Nanobody replacements against a DUF4298 domain-containing protein

A phenylalanine on one of the target's helices offers a flat, nonpolar ring, and the starting nanobody gathers much of its CDR2 around it. The target is a DUF4298 domain-containing protein from Chloroflexota. All structures and binding effects here are computed estimates, which only experiments could confirm.

Target sequence: MTTMAVYEALKNAFANEEQLEQSLSKLLRFKLDEHHLRLRQYESELAEFEDRYGMASDVMNEKFEAGELGDAMDFFEWSGLFVLSQYLRRKIERLEKGQ

Starting nanobody sequence: QVQLVESGGGLVQAGGSLRLSCAASGSISSILSEGWYRQAPGKQRELVATINKNGNTAYADSVKGRFTISRDNAKNTVYLQMNSLKPEDTAVYYCRHLEVDDYDPYDYWGQGTQVTVSS

Folding the sequences together gives this model.
Amino acid sequence: MTTMAVYEALKNAFANEEQLEQSLSKLLRFKLDEHHLRLRQYESELAEFEDRYGMASDVMNEKFEAGELGDAMDFFEWSGLFVLSQYLRRKIERLEKGQ
Amino acid sequence: QVQLVESGGGLVQAGGSLRLSCAASGSISSILSEGWYRQAPGKQRELVATINKNGNTAYADSVKGRFTISRDNAKNTVYLQMNSLKPEDTAVYYCRHLEVDDYDPYDYWGQGTQVTVSS
């Protein structure tokens, strides 16, 4: 069964398209809430690094990629989380814009 | 999508060695970093070894000179060679894989493998 065939079956299962849209919007909101929880966790971890080093994460990452911070393990973890969090934030924005 | 499967844990006497493996199944795209974390009972999970996309490595002070992280890109597998093991290395070891695939972020954890070092 194709995605479109499933969607058409859902349209037949609901009284009208408005009720279907409301149900699909709830499902999207649940997924967005999961992403927001992930982002908040990353932001908390980033804030701990920022407090520890007195440096914003974007500044740290620019210096780290330029080789200016050395090879301490904290910077590897911090850099990975920072980059990941930026992609997650953009994904959330894309999903919310589609609402 | 990626599933991480750890293996190689077990019971070993102090001074012994173990090699942990973390095999990634599925597509691997743009790797940001891979790492080994451990969690001992009653303690927070800590990063002990990491390797970035360029192959550069870093280690926690408590394991430097004893543990070595490496990656086999052909097998999509990351290893942790643990030598001169001590009872304080006893923990559940988790691999973690951060990547981006077509602008989507992924943060994968393995299920963990127990390492127990007896005196």

Numbering runs sequentially along each chain, without an antibody scheme. The phenylalanine is the target's F76, contacted by the nanobody's T50, N52, N56 and A58. CDR1 rests on the target's V83 and L84, while CDR3 covers G80, L84 and Y87 and forms salt bridges with K91 and R94. Each candidate is made from, and compared with, the current lead, initially the starting nanobody.

1. What happens with S30->D in CDR1 and T57->I and A58->N in CDR2? The candidate is predicted to bind much worse, and no reliable pose emerges. In the current lead, S30 has no steady target contact and T57 only grazes the target's F76, whereas A58 packs against M73 and F76. Putting a larger, polar side chain against that nonpolar pair is a plausible cause, though the three effects cannot be separated.

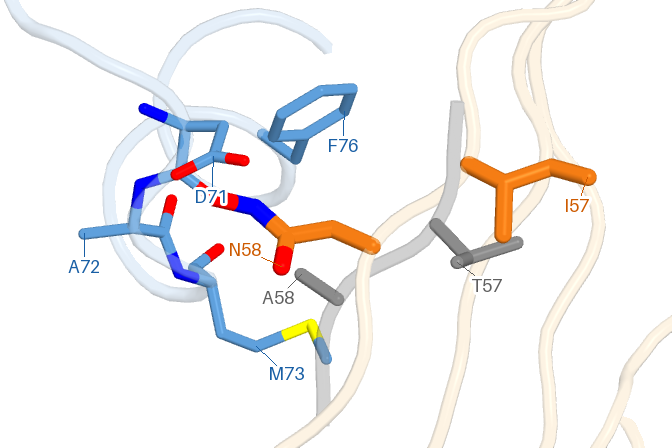
A58->N and T57->I near the target's D71, M73 and F76, with old side chains in gray, new ones in orange and target residues in blue. The close-ups each come from a single predicted structure, whose polar contacts are dashed; the text goes by what most predictions agree on, which may be fewer bonds.

2. How does Y59->S in CDR2 fare with L98->W and Y103->L in CDR3? The combination is expected to reduce affinity. Position 59 stays peripheral, W98 leans on the target's E77 instead of G80, and position 103 trades packing on Y87 for a backbone hydrogen bond to K91. Some new contacts appear, but the nanobody's L32 and P105 leave the target's L84, and D104 loses its salt bridge to R94. The bulky tryptophan may be displacing CDR3.

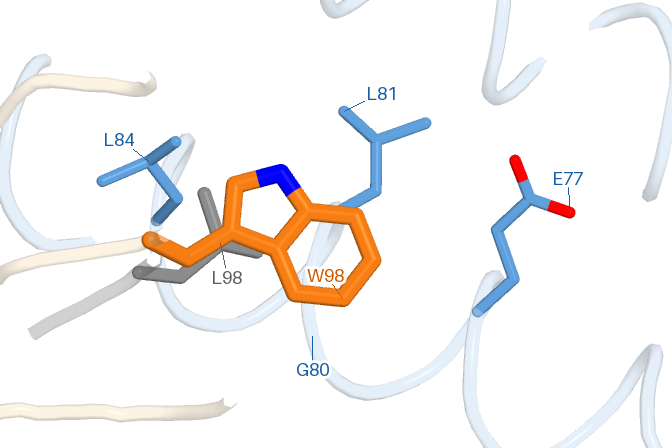
L98->W beside the target's E77, G80 and L84.

3. What about L98->I, V100->I and P105->A, all in CDR3? This candidate is a better predicted binder and becomes the current lead. Position 98 shifts from the target's G80 to L84, I100 stays on Y87, and A105 keeps L84 and Y87 while releasing L88. The nanobody's Y103 gains a backbone hydrogen bond to R94, although L32 leaves L84 and Y37 loses its hydrogen bond to E77. These aliphatic side chains may fit the helix more comfortably, but the credit belongs to the set.

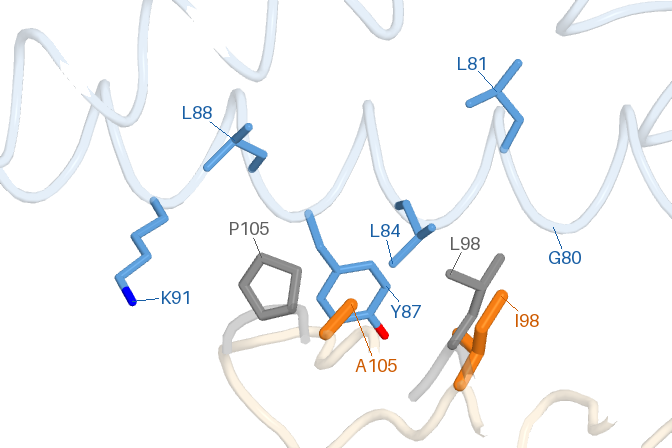
P105->A and L98->I near the target's G80, L84 and Y87.

4. What follows from N52->H and T57->V in CDR2, plus Y106->E in CDR3? Predicted affinity is about the same, and the current lead stays. H52 retains the target's F76, adds packing on F64 and hydrogen-bonds to E65, while positions 57 and 106 remain at the fringe. The extra contacts bring no net predicted benefit, and the structure does not show why.

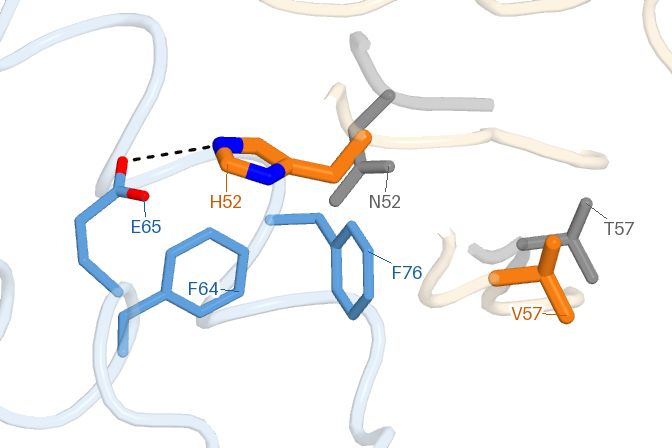
N52->H and T57->V with the target's F64, E65 and F76.

5. How does the nanobody respond to A58->L, D104->Y and A105->F? It underperforms severely in silico and cannot be placed on the target with confidence. Tyrosine removes the charge that pairs D104 with the target's R94. The other two replacements enlarge alanines already packed against the target, A58 on M73 and F76 and A105 on L84 and Y87, so crowding could also contribute.

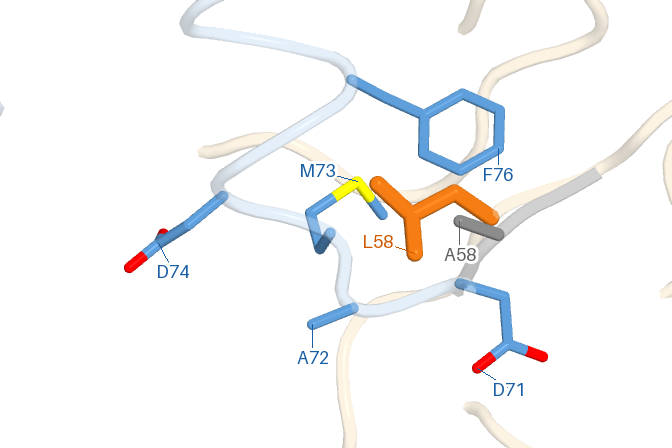
A58->L, laid onto the earlier design's pose, with the target's D71, M73 and F76.

6. And A58->V with I100->N and A105->I? The predicted effect is strongly negative, with no dependable binding geometry. Both packed alanines become branched residues, and the isoleucine against the target's Y87 becomes polar. Branching close to the backbone may be hard to accommodate in snug spaces, but any of the three could be involved.

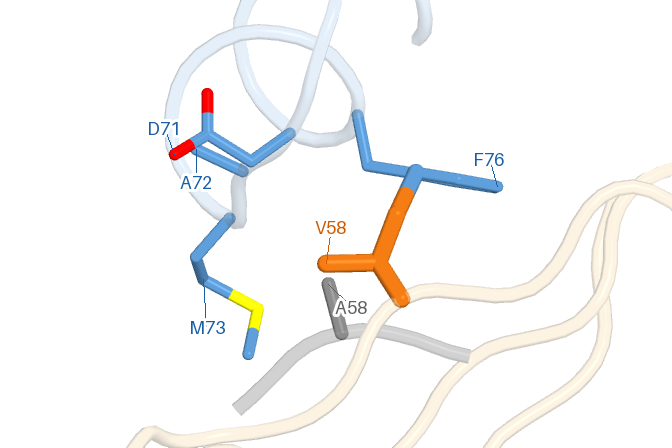
A58->V near the target's A72, M73 and F76.

7. What comes of combining L32->N, A58->R and Y106->D? The candidate is a far poorer predicted binder. R58 keeps the target's M73 and F76 and adds a salt bridge to D71, but its nanobody neighbor N56 comes off F76. N32 gives up leucine's packing on V83, and position 106 still only skims L84. The new charge pair apparently cannot make up for the lost packing.

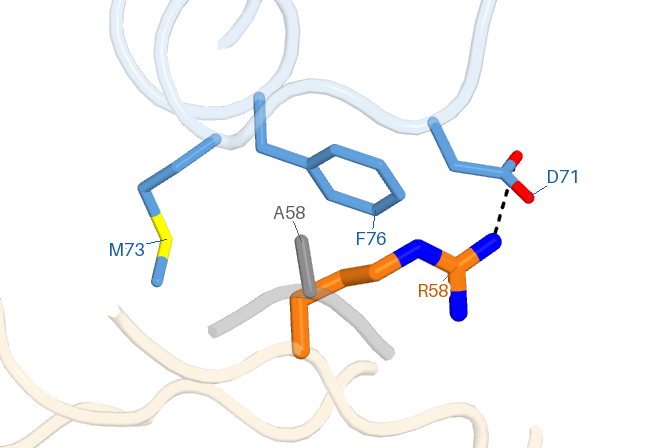
A58->R with the target's D71, M73 and F76.

8. What does N56->R in CDR2 do alone? It is expected to enhance affinity, and the current lead now carries it. Asparagine packs only on the target's F76. Arginine keeps that contact, packs on F64, hydrogen-bonds to the F64 backbone and forms a salt bridge with D71. Its long stem suits the aromatic rings and its positive tip suits the acidic loop, which probably explains the gain.

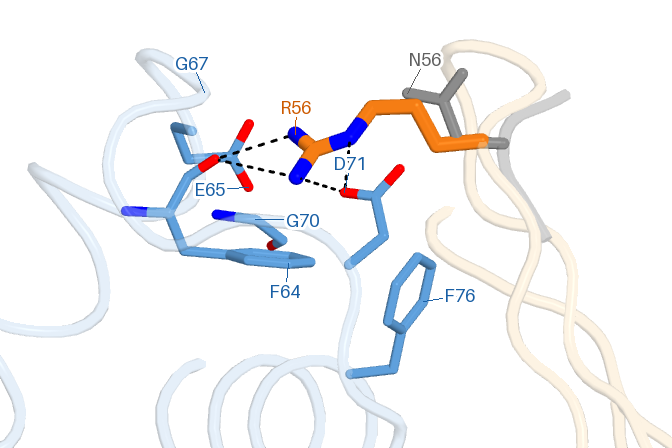
N56->R among the target's F64, D71 and F76.

9. How do L32->H, N54->H and Y103->E, one in each CDR, work together? The candidate outperforms the current lead in silico and takes its place. H32 keeps the target's V83 and adds packing and a hydrogen bond at S79. H54 turns a glancing contact with E65 into a hydrogen bond, while E103 preserves the backbone bond to R94. The nanobody's K53 loses a salt bridge to E65, and D104 stops packing on K91. Histidine's ability to both pack and hydrogen-bond may help, as may an acid near the basic R94, though none is tested alone.

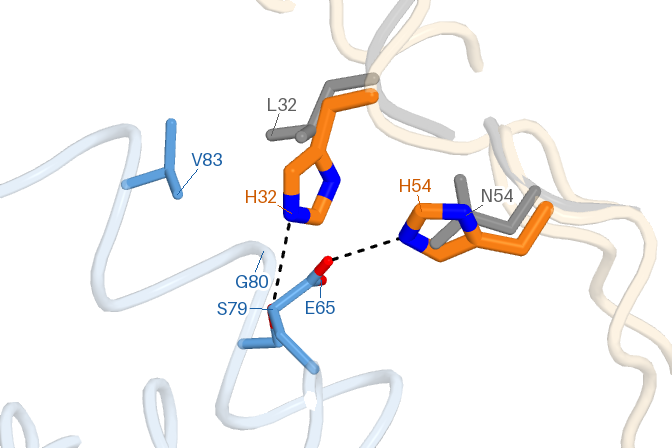
L32->H and N54->H with the target's E65, S79 and V83.

10. What is the effect of N52->D, R56->K and A58->V within CDR2? The candidate is predicted to bind worse. D52 still contacts the target's F76, and V58 adds D71 to alanine's contacts. K56 retains F76 and the D71 salt bridge but loses both interactions with F64, and the nanobody's H54 loses its hydrogen bond to E65. Positive charge alone may not substitute for arginine's broad tip, although D52 also brings an acid toward an acidic patch.

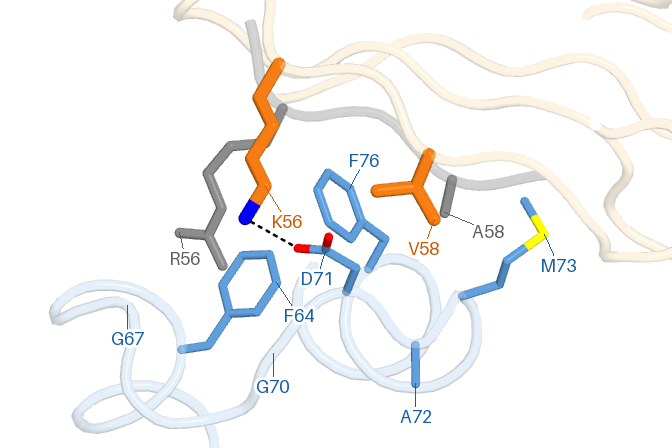
R56->K and A58->V near the target's F64, D71, M73 and F76.

11. What happens with I100->N by itself? The predicted effect is neutral, so I100 is kept. Asparagine still packs on the target's Y87 and adds a hydrogen bond to it, perhaps offsetting the lost nonpolar surface. In hindsight, the two alanine replacements look the likelier causes of the result for candidate 6.

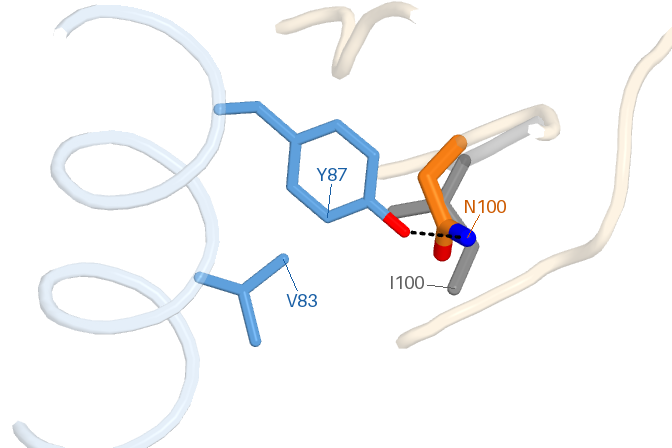
I100->N beside the target's V83 and Y87.

12. How does R56->L fare alongside D101->Y and Y106->F? This set is expected to reduce affinity. L56 packs on the target's F76 but cannot supply the salt bridge to D71 or the hydrogen bond to F64. In CDR3, position 101 loses its faint contact with Y87 and position 106 stays marginal, so the loss of arginine is the likeliest explanation.

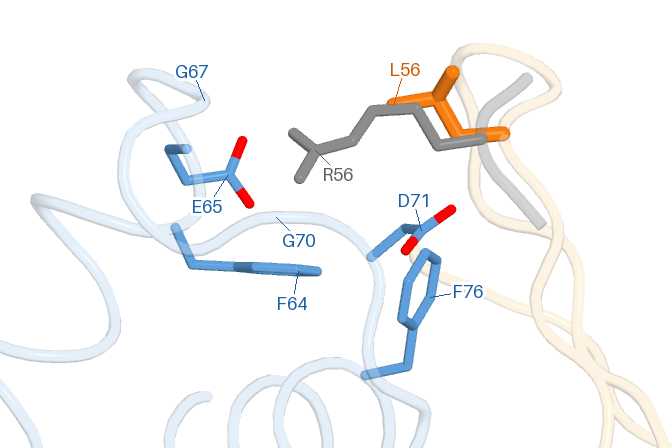
R56->L with the target's F64, D71 and F76.

13. What about three aromatic replacements, A58->W, I100->F and D107->F? The candidate is predicted to bind far worse. F100 and F107 keep their predecessors' partners, the target's Y87 and L84. W58 spreads over D71, A72, M73 and F76 and hydrogen-bonds to the D71 backbone. However, the nanobody's R56 stops packing on F64 and D71, and framework L47 leaves E77, suggesting that tryptophan gains its contacts at its neighbors' expense.

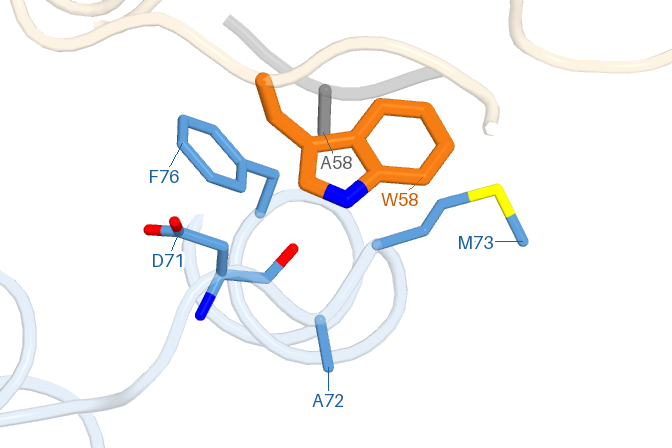
A58->W with the target's D71, A72, M73 and F76.

14. What does Y59->W do on its own? Predicted binding is essentially unchanged, and tyrosine stays. Either ring merely brushes the target's M73, so the larger one probably has little to work with at this edge of CDR2.

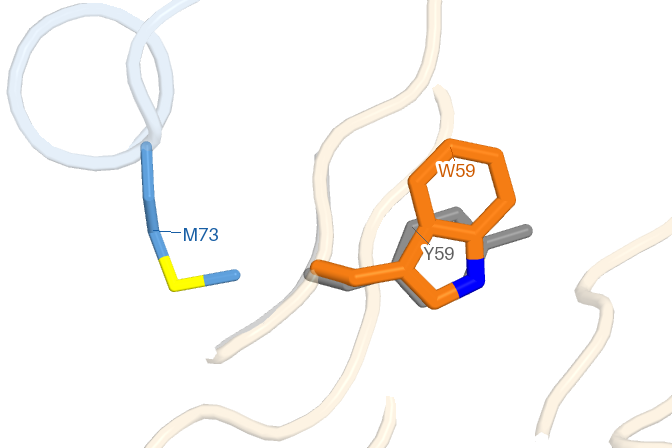
Y59->W near the target's M73.

15. What results from R56->D, Y59->M and R96->S? The candidate underperforms in silico. D56 keeps only the target's F76, losing F64 and placing a negative charge where arginine pairs with the acidic D71. M59 remains peripheral, and position 96 in CDR3 loses a faint contact with L84. The charge reversal at 56 seems the main cost.

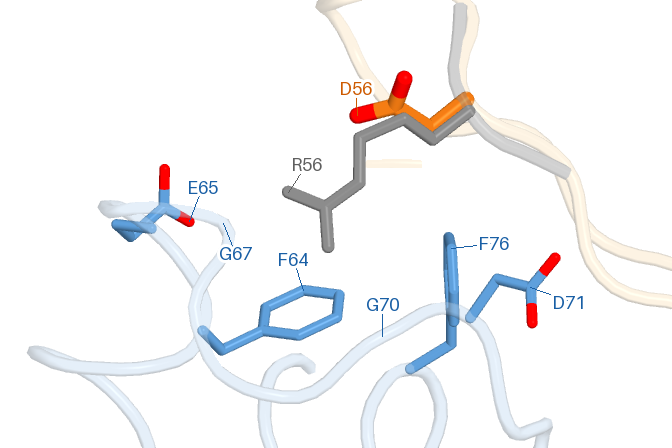
R56->D near the target's F64, D71 and F76.

16. And R56->E with I98->L and I100->S? The predicted effect is negative. L98 preserves packing on the target's G80 and L84, and S100 packs on and hydrogen-bonds to Y87. E56, however, only grazes G67 and F76. Other CDR2 residues rearrange their contacts with F64 and E65, but apparently do not compensate for arginine's network.

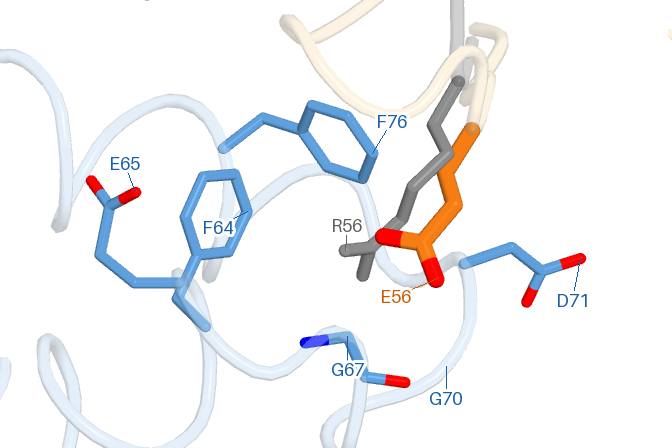
R56->E with the target's F64, G67, D71 and F76.

17. How do A58->L, D101->W and A105->F perform together? They give a much poorer predicted binder, for which no trustworthy pose is found. D101 is only at the edge of the target's Y87, whereas both alanines sit directly against the target. Candidate 5 shares the same two alanine replacements, and this time D104 is intact, which strengthens the case for crowding at 58, 105 or both.

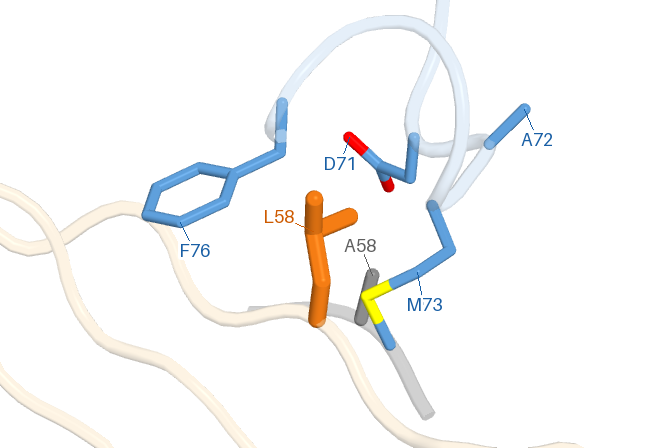
A58->L near the target's D71, M73 and F76.

18. What does T57->P do as a single replacement? It is expected to reduce affinity and is not kept. Threonine makes only light contact with the target's D71 and F76, and proline only with F76. Yet the nanobody's H54 loses its hydrogen bond to E65, and R56 stops packing on F64 and D71. Proline restricts the backbone, so it probably bends CDR2 away from the shape those neighbors need.

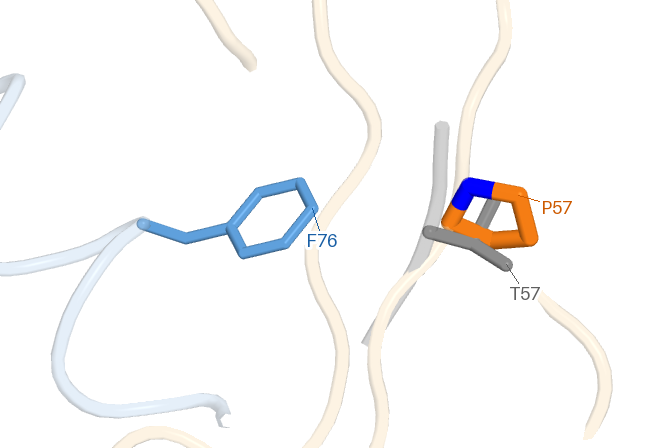
T57->P beside the target's F76.

The best design overall is candidate 9, which has a confidently modelled interface and is predicted to bind far better than the start. It carries L32->H, N54->H, N56->R, L98->I, V100->I, Y103->E and P105->A.

Final nanobody sequence: QVQLVESGGGLVQAGGSLRLSCAASGSISSIHSEGWYRQAPGKQRELVATINKHGRTAYADSVKGRFTISRDNAKNTVYLQMNSLKPEDTAVYYCRHIEIDDEDAYDYWGQGTQVTVSS

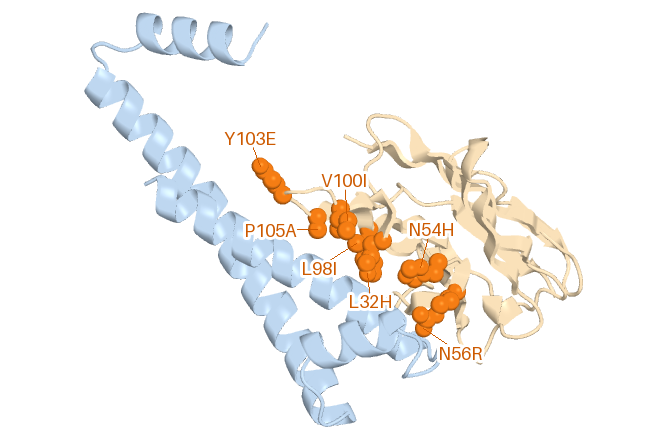
The whole final complex, with the target in pale blue, the nanobody in pale orange and side chains that differ from the start as orange spheres.

For this target, the predictions favor close packing around F76 with polar partners at the edges. The clearest preference is arginine at nanobody position 56, spanning the target's F64, D71 and F76. They also favor alanine at 58, against M73 and F76: every candidate that enlarges it is predicted to bind worse, though always with other replacements present. Histidines at 32 and 54, adopted together with E103, supply hydrogen bonds to the target's S79 and E65.

In CDR3, the favored arrangement has an aliphatic residue at 98 against the target's G80 and L84, a small one at 105 against L84 and Y87, and an acid at 104 facing R94. Position 100 accepts isoleucine or asparagine, and enlarging the ring at 59 offers no predicted gain. The predictions argue against bulk at 58 and 105, acids or shorter side chains at 56, and proline at 57, and they favor new contacts only when the surrounding fit is largely preserved.